Scientist: The target is an anti-sigma factor antagonist from Chloroflexota: MEHTTRQSDQVTVVELSGEIDVSCAPQLKDLLLGLLDEGKNQLLVDLGNVSFMDSTALGIFANAFKRAQRAGGDIKFANPREELRRVFSITQTDKIFSIFDSVDEGLSSFQ

The starting binder is a nanobody, numbered sequentially rather than by antibody convention: EVQLVESGGGVVQPGGSLRLSCVASRITISDQAMAWYRQTPGNQRDWLATIITEDFESYADSVKGRFTVSRDNAKNTVYLQMNSLRPEDTALYYCRDYRYDYWGQGTLVTVSS

Co-folded model of the target and the binder:
């Protein structure tokens, strides 16, 4: 798993790429918690270059989300490919997480 | 071999309560999305509830407010607390592990007077 980050006003856009599975769990956790430790508690996770995600990632996102909300922020997702949309829909976690078709729509939701 | 074993089903009167358990073996479920489904004869399994972590749950409209999903990671167990049971809740209840896509054998709940 590879990542980049950029700032758009108060929102930090976290672009993830490659495969997100149990082998990436420590890396993903450290990335998200590190941003929260820096006070960046409004995160938009761009999934556009993610080719695979298993349900282990959902737990990491949920724990980071809980912490972001305690700090008055939020974690949202954008641009998932169809396979990742299936992970959210099959698990019914799309009822828990905010998921947008595009990064621009995701950014607008933080206003 | 990985197994999910549901228990706690039985016969209860309308308005009653039951607590179902799903114990996992040979996998750790502490970081996994887990779910409860139910099935009546001749129908597909209906989704009831998903739990990711404590405080991160979703529910089907038909059970929201009456059913509560929870987990005990130390016991590798997921629970479904069912309150205000109705005859239409009569079904075979399954837990599901989303990572490995395992299902239990089910536990029968019968709500009748």
């Amino acid at each position: 798993m590879e990542h980049t980050t950029r700032q758009s006003d108060q929102v930090t856009v976290v672009e993830l790429s490659g495969e997100i599975d149990v082998s990436c769990a420590p890396q993903l956790k450290d990335l998200l918690l590190g941003l929260l430790d820096e006070g960046k508690n409004q995160l938009l996770v761009d999934l556009g270059n993610v080719s695979f995600m298993d349900s282990t990632a959902l737990g990491i996102f949920a724990n980071a989300f809980k912490r972001a909300q305690r700090a008055g922020g939020d974690i949202k997702f954008a641009n998932p490919r169809e396979e990742l949309r299936r992970v959210f829909s099959i698990t019914q976690t799309d009822k828990i997480f905010s998921i947008f078709d595009s990064v621009d729509e995701g950014l607008s939701s933080f206003q | 071999e990985v197994q999910l074993v549901e228990s706690g089903g039985g016969v209860v009167q309308p308005g009653g309560s039951l607590r179902l358990s799903c114990v996992a073996s040979r996998i750790t479920i502490s970081d996994q999305a887990m779910a409860w489904y139910r099935q009546t004869p001749g129908n597909q399994r209906d989704w009831l509830a998903t739990i990711i972590t404590e405080d991160f749950e979703s529910y089907a409209d038909s059970v929201k407010g009456r059913f509560t999903v929870s987990r005990d990671n130390a016991k590798n167990t997921v629970y479904l607390q069912m309150n205000s049971l109705r005859p239409e809740d009569t079904a075979l209840y399954y837990c599901r592990d989303y990572r490995y896509d395992y299902w239990g054998q089910g536990t029968l709940v019968t709500v009748s007077s």

Colleague: All structures and binding outcomes here are computed predictions, not laboratory measurements.

Scientist: Binder Y98, in CDR3, rests against target I90 and T91 and hydrogen-bonds to the I90 backbone. What would you anticipate from Y98R?

Colleague: A large decline in predicted binding, with no reliable pose. Flexible, charged arginine probably substitutes poorly for a ring against that largely nonpolar patch. The starting design remains the incumbent, our best so far.

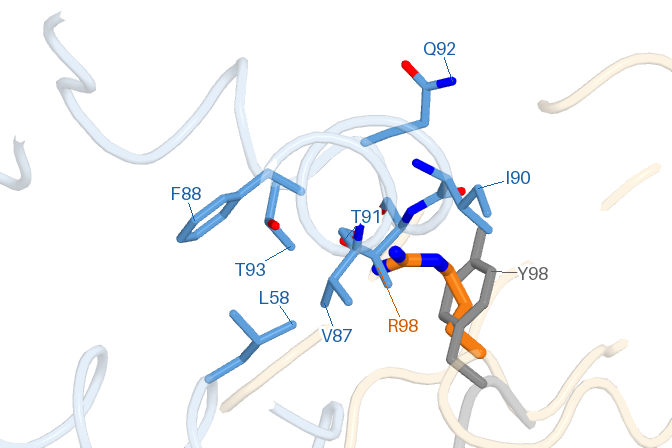
Y98R overlaid on the earlier pose near target I90 and T91, with the old side chain gray, the new one orange and target residues blue. Here and below, any dashes link polar atoms that lie close in one sampled model; a bond that most other predictions lack is treated as absent in the text.

Scientist: In CDR2, binder T50 hydrogen-bonds to the target's T91 backbone, while binder I52 touches target L58, A62, T93, I96 and F97. How would T50V+I52V change the interaction?

Colleague: It is predicted to weaken it greatly, leaving the placement uncertain. One swap removes a hydroxyl and the other trims a hydrophobic side chain, but this trial cannot separate their effects.

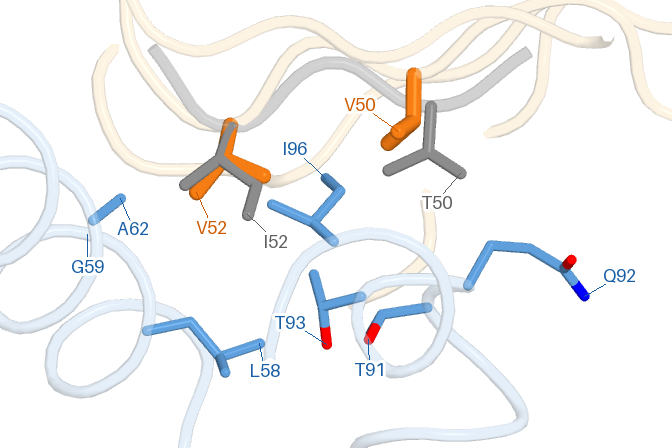
T50V+I52V, with target L58, A62, T91, T93 and I96.

Scientist: Binder D31 grazes target S55, T56 and G59, and binder E57 grazes target I96. Describe the affinity change from D31W+E57P.

Colleague: Predicted affinity falls, and no dependable pose emerges. Tryptophan's bulk or proline's backbone constraint could be responsible, as could losing the acidic groups.

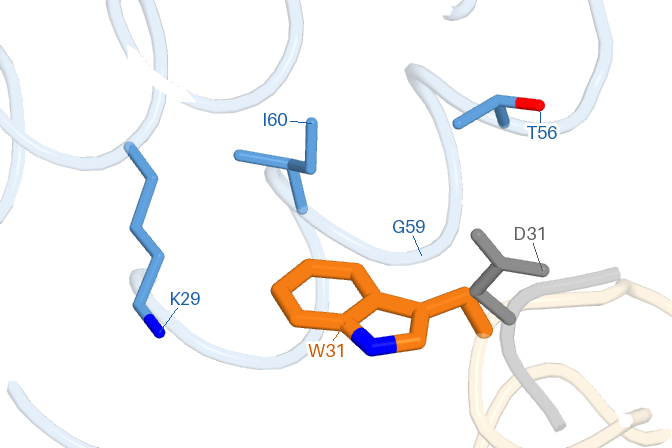
D31W, with target K29, T56, G59 and I60.

Scientist: Binder D55 forms a salt bridge with target K66. Does D55Y raise, lower or preserve binding?

Colleague: It lowers predicted binding, and the docking becomes uncertain. Neutral tyrosine cannot keep the charge pairing, which plausibly explains the loss.

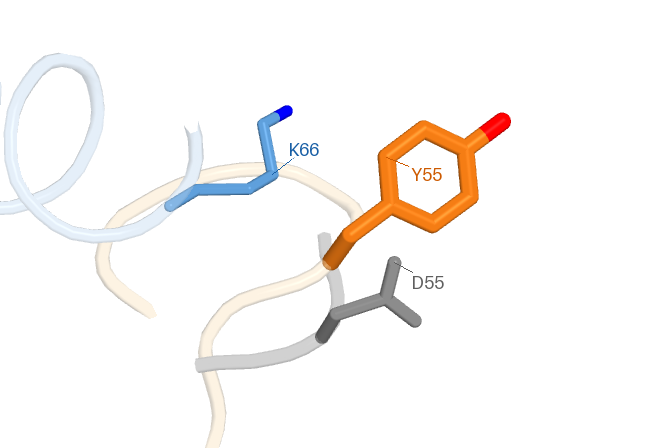
D55Y, with target K66.

Scientist: Binder A33, in CDR1, only brushes target L58. Would A33R be preferred over the incumbent?

Colleague: No, the incumbent is predicted to bind far better. The variant has no convincing pose, perhaps because a long, charged side chain cannot fit beside that leucine.

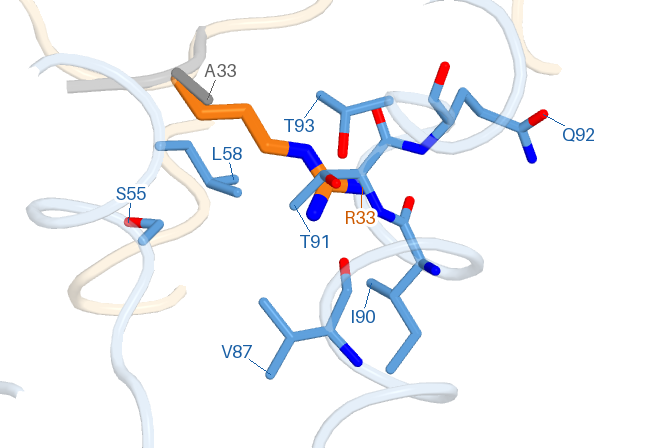
A33R overlaid on the earlier pose, with target L58, V87, I90 and T91.

Scientist: Binder R96 makes marginal contact with target I90. What would you expect from R96T?

Colleague: A decline in modelled binding, without a trustworthy pose. So faint a contact doesn't explain it, though the arginine might help shape CDR3.

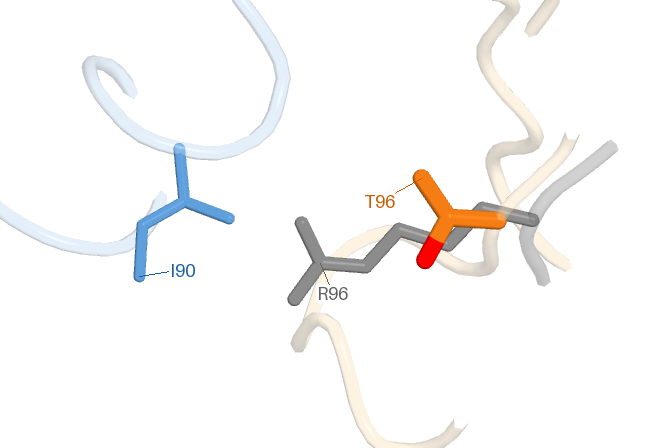
R96T, with target I90.

Scientist: Binder F56 nestles against target A62, F65, K66 and I96. How would F56W affect the interaction?

Colleague: The prediction is a much weaker interaction, with no settled placement. Tryptophan is still aromatic, so its larger ring system probably mismatches the space between these helical residues.

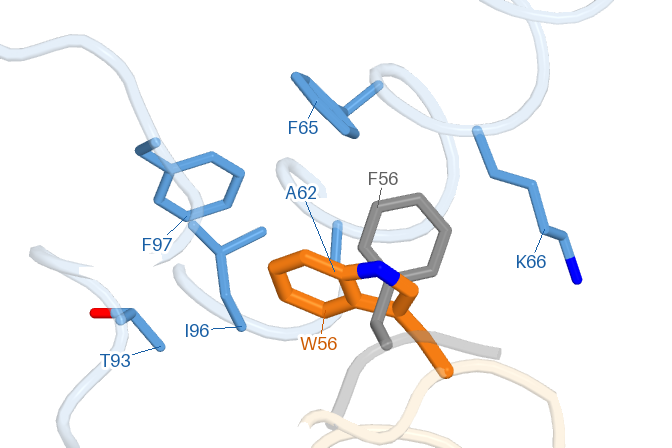
F56W, with target A62, F65, K66, I96 and F97.

Scientist: Take that same binder F56 together with Y98, which lies on target I90 and T91. What happens to affinity with F56I+Y98A?

Colleague: Predicted affinity falls sharply, and the pose is unreliable. Removing both rings likely strips away much of the packing, though neither swap can be blamed individually.

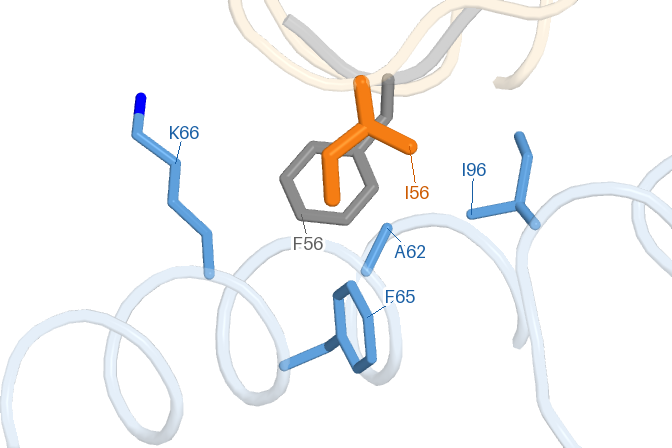
F56I, with target A62, F65, K66 and I96.

Scientist: Consider I52V alone, at the binder isoleucine touching target L58, A62, T93, I96 and F97. Does it raise, lower or preserve binding?

Colleague: It raises predicted binding, so I52V joins the incumbent. Binder V52 keeps only target L58, but binder T53 now meets target G59 and hydrogen-bonds to K66, while binder F56 trades target K66 for F97. The smaller residue may let CDR2 settle differently. This also suggests that T50V, alone or in combination, hurt the earlier pair.

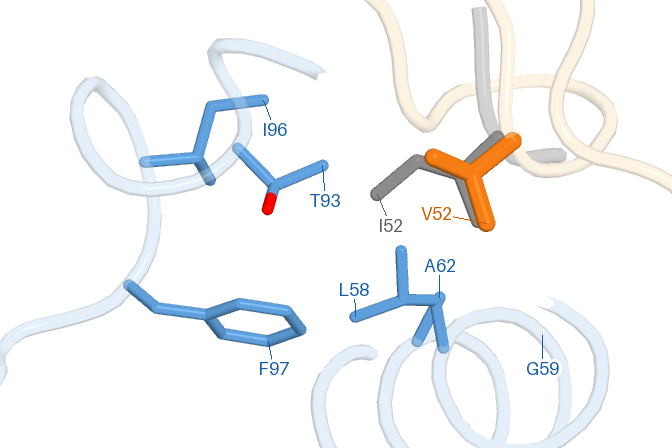
I52V, with target L58, G59, A62, T93, I96 and F97.

Scientist: Binder S58 hydrogen-bonds to the target's Q92 backbone and touches its I96. Would S58M be preferred?

Colleague: No, the incumbent is expected to bind far better. Methionine reaches target Q92, T93 and I96 but loses the hydrogen bond. Target K66 exchanges bonds to binder T53 and E54 for contacts with D55 and F56, and binder T50 loses packing against target T91. The longer side chain seems to displace the loop.

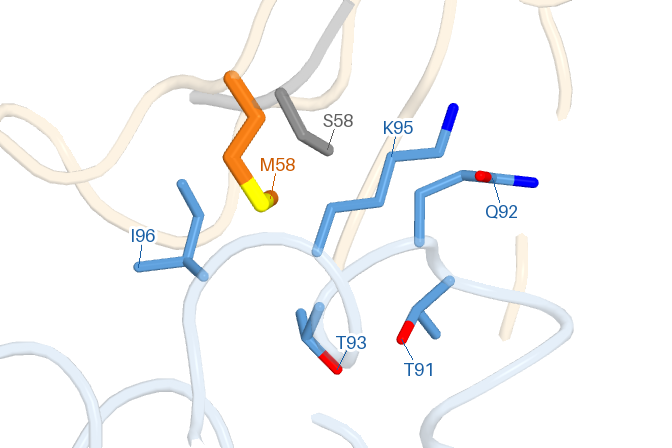
S58M, with target T91, Q92, T93 and I96.

Scientist: Binder E54 hydrogen-bonds through its backbone to target K66. What outcome would you anticipate for E54W?

Colleague: A decline in predicted binding. The tryptophan finds no lasting contact, and binder R99 loses target V22, although binder D55 gains packing and a salt bridge with target K66. An exposed ring probably offers little in return for disturbing the loop.

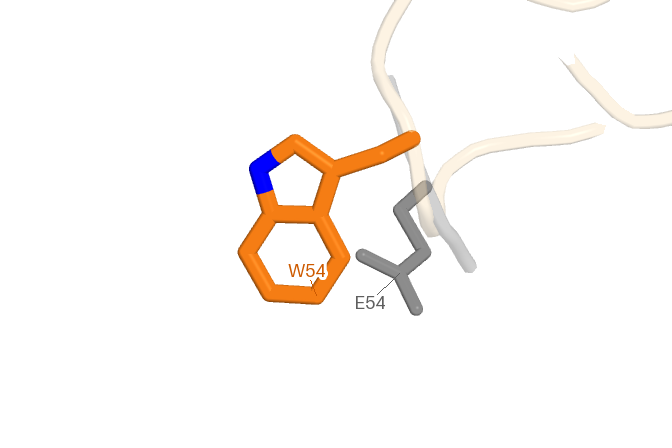
E54W, with no target residue close enough to draw.

Scientist: In the incumbent, binder D55 only skims target K66. How would D55W change the interaction?

Colleague: It would weaken it, as modelled. Tryptophan leans on target K66, but that lysine loses its hydrogen bonds to binder T53 and E54. As with tyrosine, an aromatic ring seems less suited to this polar spot than aspartate.

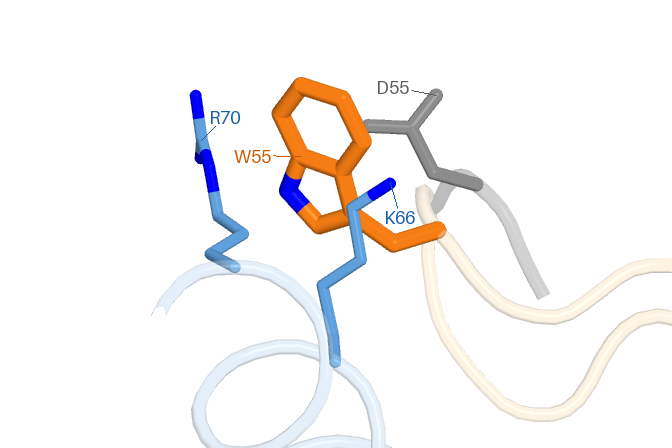
D55W, with target K66 and R70.

Scientist: Binder V52 contacts target L58, and binder Y59 just reaches target K95. Describe the affinity change from V52P+Y59D.

Colleague: Predicted affinity drops steeply, with no credible pose. Proline could distort CDR2, or losing tyrosine could undermine its support; the pair leaves that unresolved.

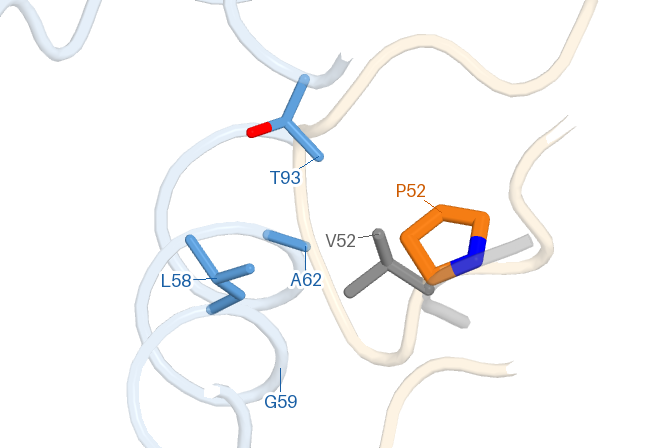
V52P overlaid on the earlier pose, with target L58, G59, A62 and T93.

Scientist: Binder Y98 still covers target I90 and T91 and bonds to the I90 backbone. Does Y98K raise, lower or preserve binding?

Colleague: It greatly lowers predicted binding and leaves the pose in doubt. Lysine echoes arginine, suggesting that this patch prefers a broad ring to a flexible cation.

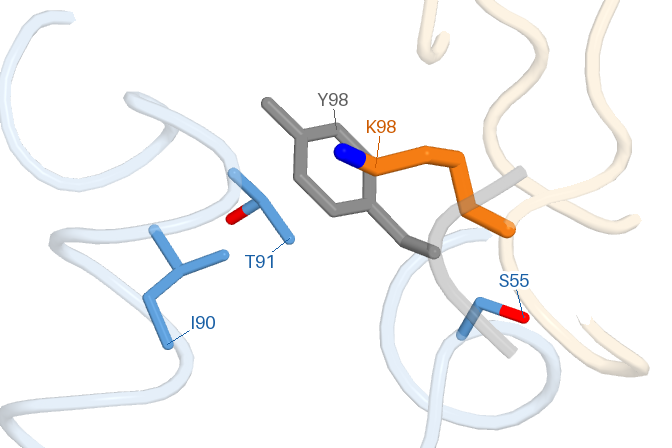
Y98K, with target S55, I90 and T91.

Scientist: Binder T53 sits against target G59 and hydrogen-bonds to target K66. Would T53S be preferred over the incumbent?

Colleague: No, the incumbent is predicted to bind better. Serine keeps the hydrogen bond but loses the glycine contact. Threonine's methyl probably fills the hollow that glycine leaves on the helix.

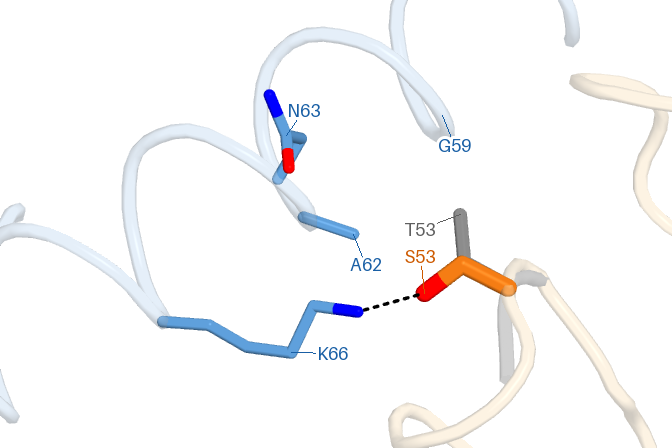
T53S, with target G59, A62, N63 and K66.

Scientist: Binder T50 both presses against target T91 and hydrogen-bonds to its backbone. What would you expect from T50P?

Colleague: A large decline in computed binding, with no reliable placement. Like valine earlier, proline lacks the hydroxyl, and it may also disrupt the binder's strand.

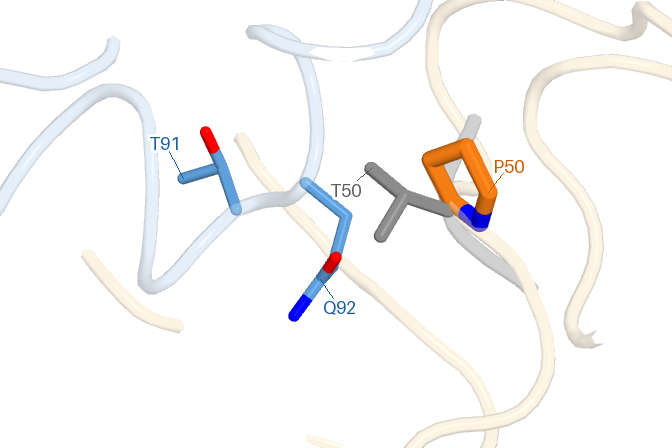
T50P overlaid on the earlier pose, with target T91 and Q92.

Scientist: Binder F56 contacts target A62, F65, I96 and F97, while binder R99 touches target V22. How would F56N+R99T alter the interaction?

Colleague: It is predicted to weaken it severely, leaving no clear pose. Polar asparagine probably suits that hydrophobic cluster poorly, but R99T may contribute too.

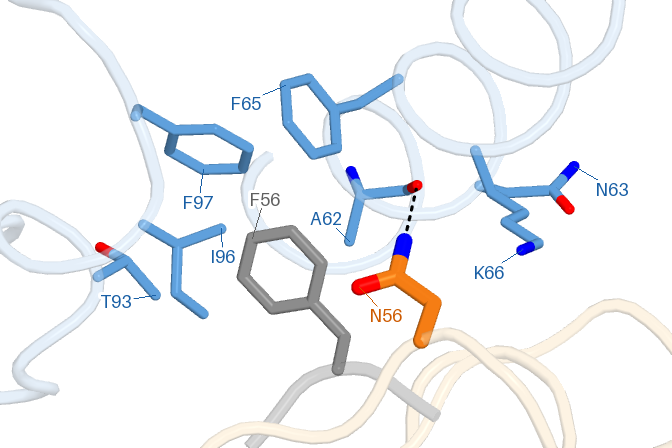
F56N, with target A62, F65, I96 and F97.

Scientist: Return to binder S58, bonded to the target's Q92 backbone and touching its I96. What does S58T do to affinity?

Colleague: Predicted affinity rises, and S58T is carried forward. Threonine packs against target K95 and I96 without the hydrogen bond, and binder F56 gains target T93. A compact branch apparently adds useful packing where methionine is too long.

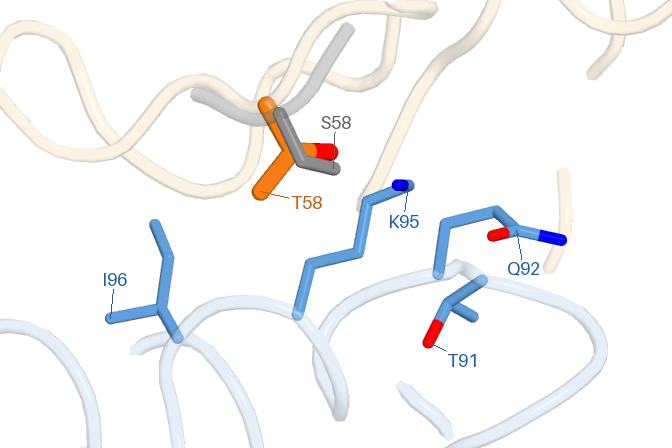
S58T, with target T91, Q92, K95 and I96.

Scientist: Binder Q32 now only grazes target S55 and T56, and binder E57 brushes target I96. Does Q32G+E57F raise, lower or preserve binding?

Colleague: It raises predicted binding, so both swaps stay. Binder G32 and F57 hardly touch target S55 and I96, respectively. However, the binder's D31 backbone gains a hydrogen bond to target T56, and binder T58 gains packing against target Q92. The benefit looks indirect, and neither swap can take sole credit.

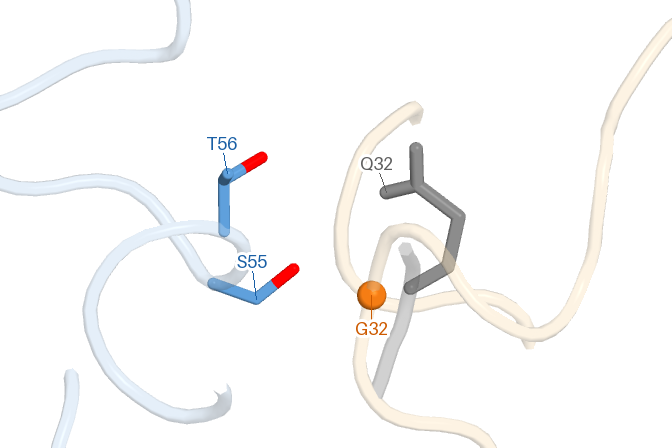
Q32G, with target S55 and T56.

Scientist: Which design comes out best overall?

Colleague: The one carrying Q32G+I52V+E57F+S58T, with a confidently modelled interface and far better predicted binding than the start: EVQLVESGGGVVQPGGSLRLSCVASRITISDGAMAWYRQTPGNQRDWLATIVTEDFFTYADSVKGRFTVSRDNAKNTVYLQMNSLRPEDTALYYCRDYRYDYWGQGTLVTVSS

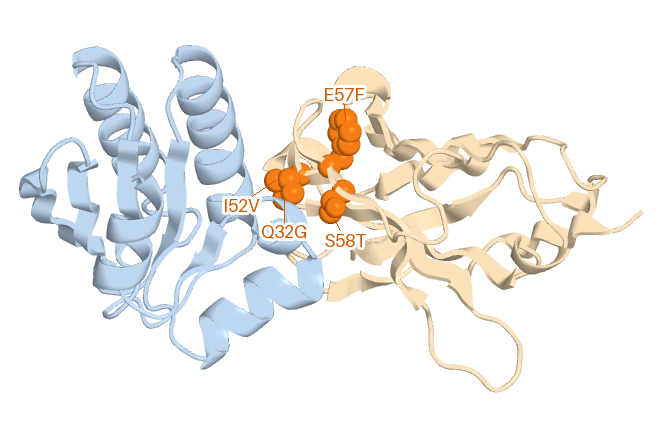
The whole final complex, with the target pale blue, the binder pale orange and side chains that differ from the start as orange spheres.

Scientist: What does this target want from a binder?

Colleague: The predictions favor two aromatic anchors on the binder. F56 fits among target A62, F65, K66, T93, I96 and F97, while Y98 covers target I90 and T91 and adds a hydrogen bond to the target backbone.

Around them, compact binder residues are favored: T50 offers a hydroxyl to the target's T91 backbone, V52 meets target L58, and T58 meets target Q92 and I96. At the polar edge, binder D55 ends up touching target K66 and forming a salt bridge with target R70. The backbones of binder D31 and R99 bond to target T56 and S55, respectively. Binder W47, never varied, rests on target Q92 and K95.

On the binder, the predictions argue against long cations at 33 or 98, large aromatics at 54 or 55, tryptophan at 56, methionine at 58, proline at 50, and shortening T53 or R96. Close fit around the anchors appears to matter more than added bulk.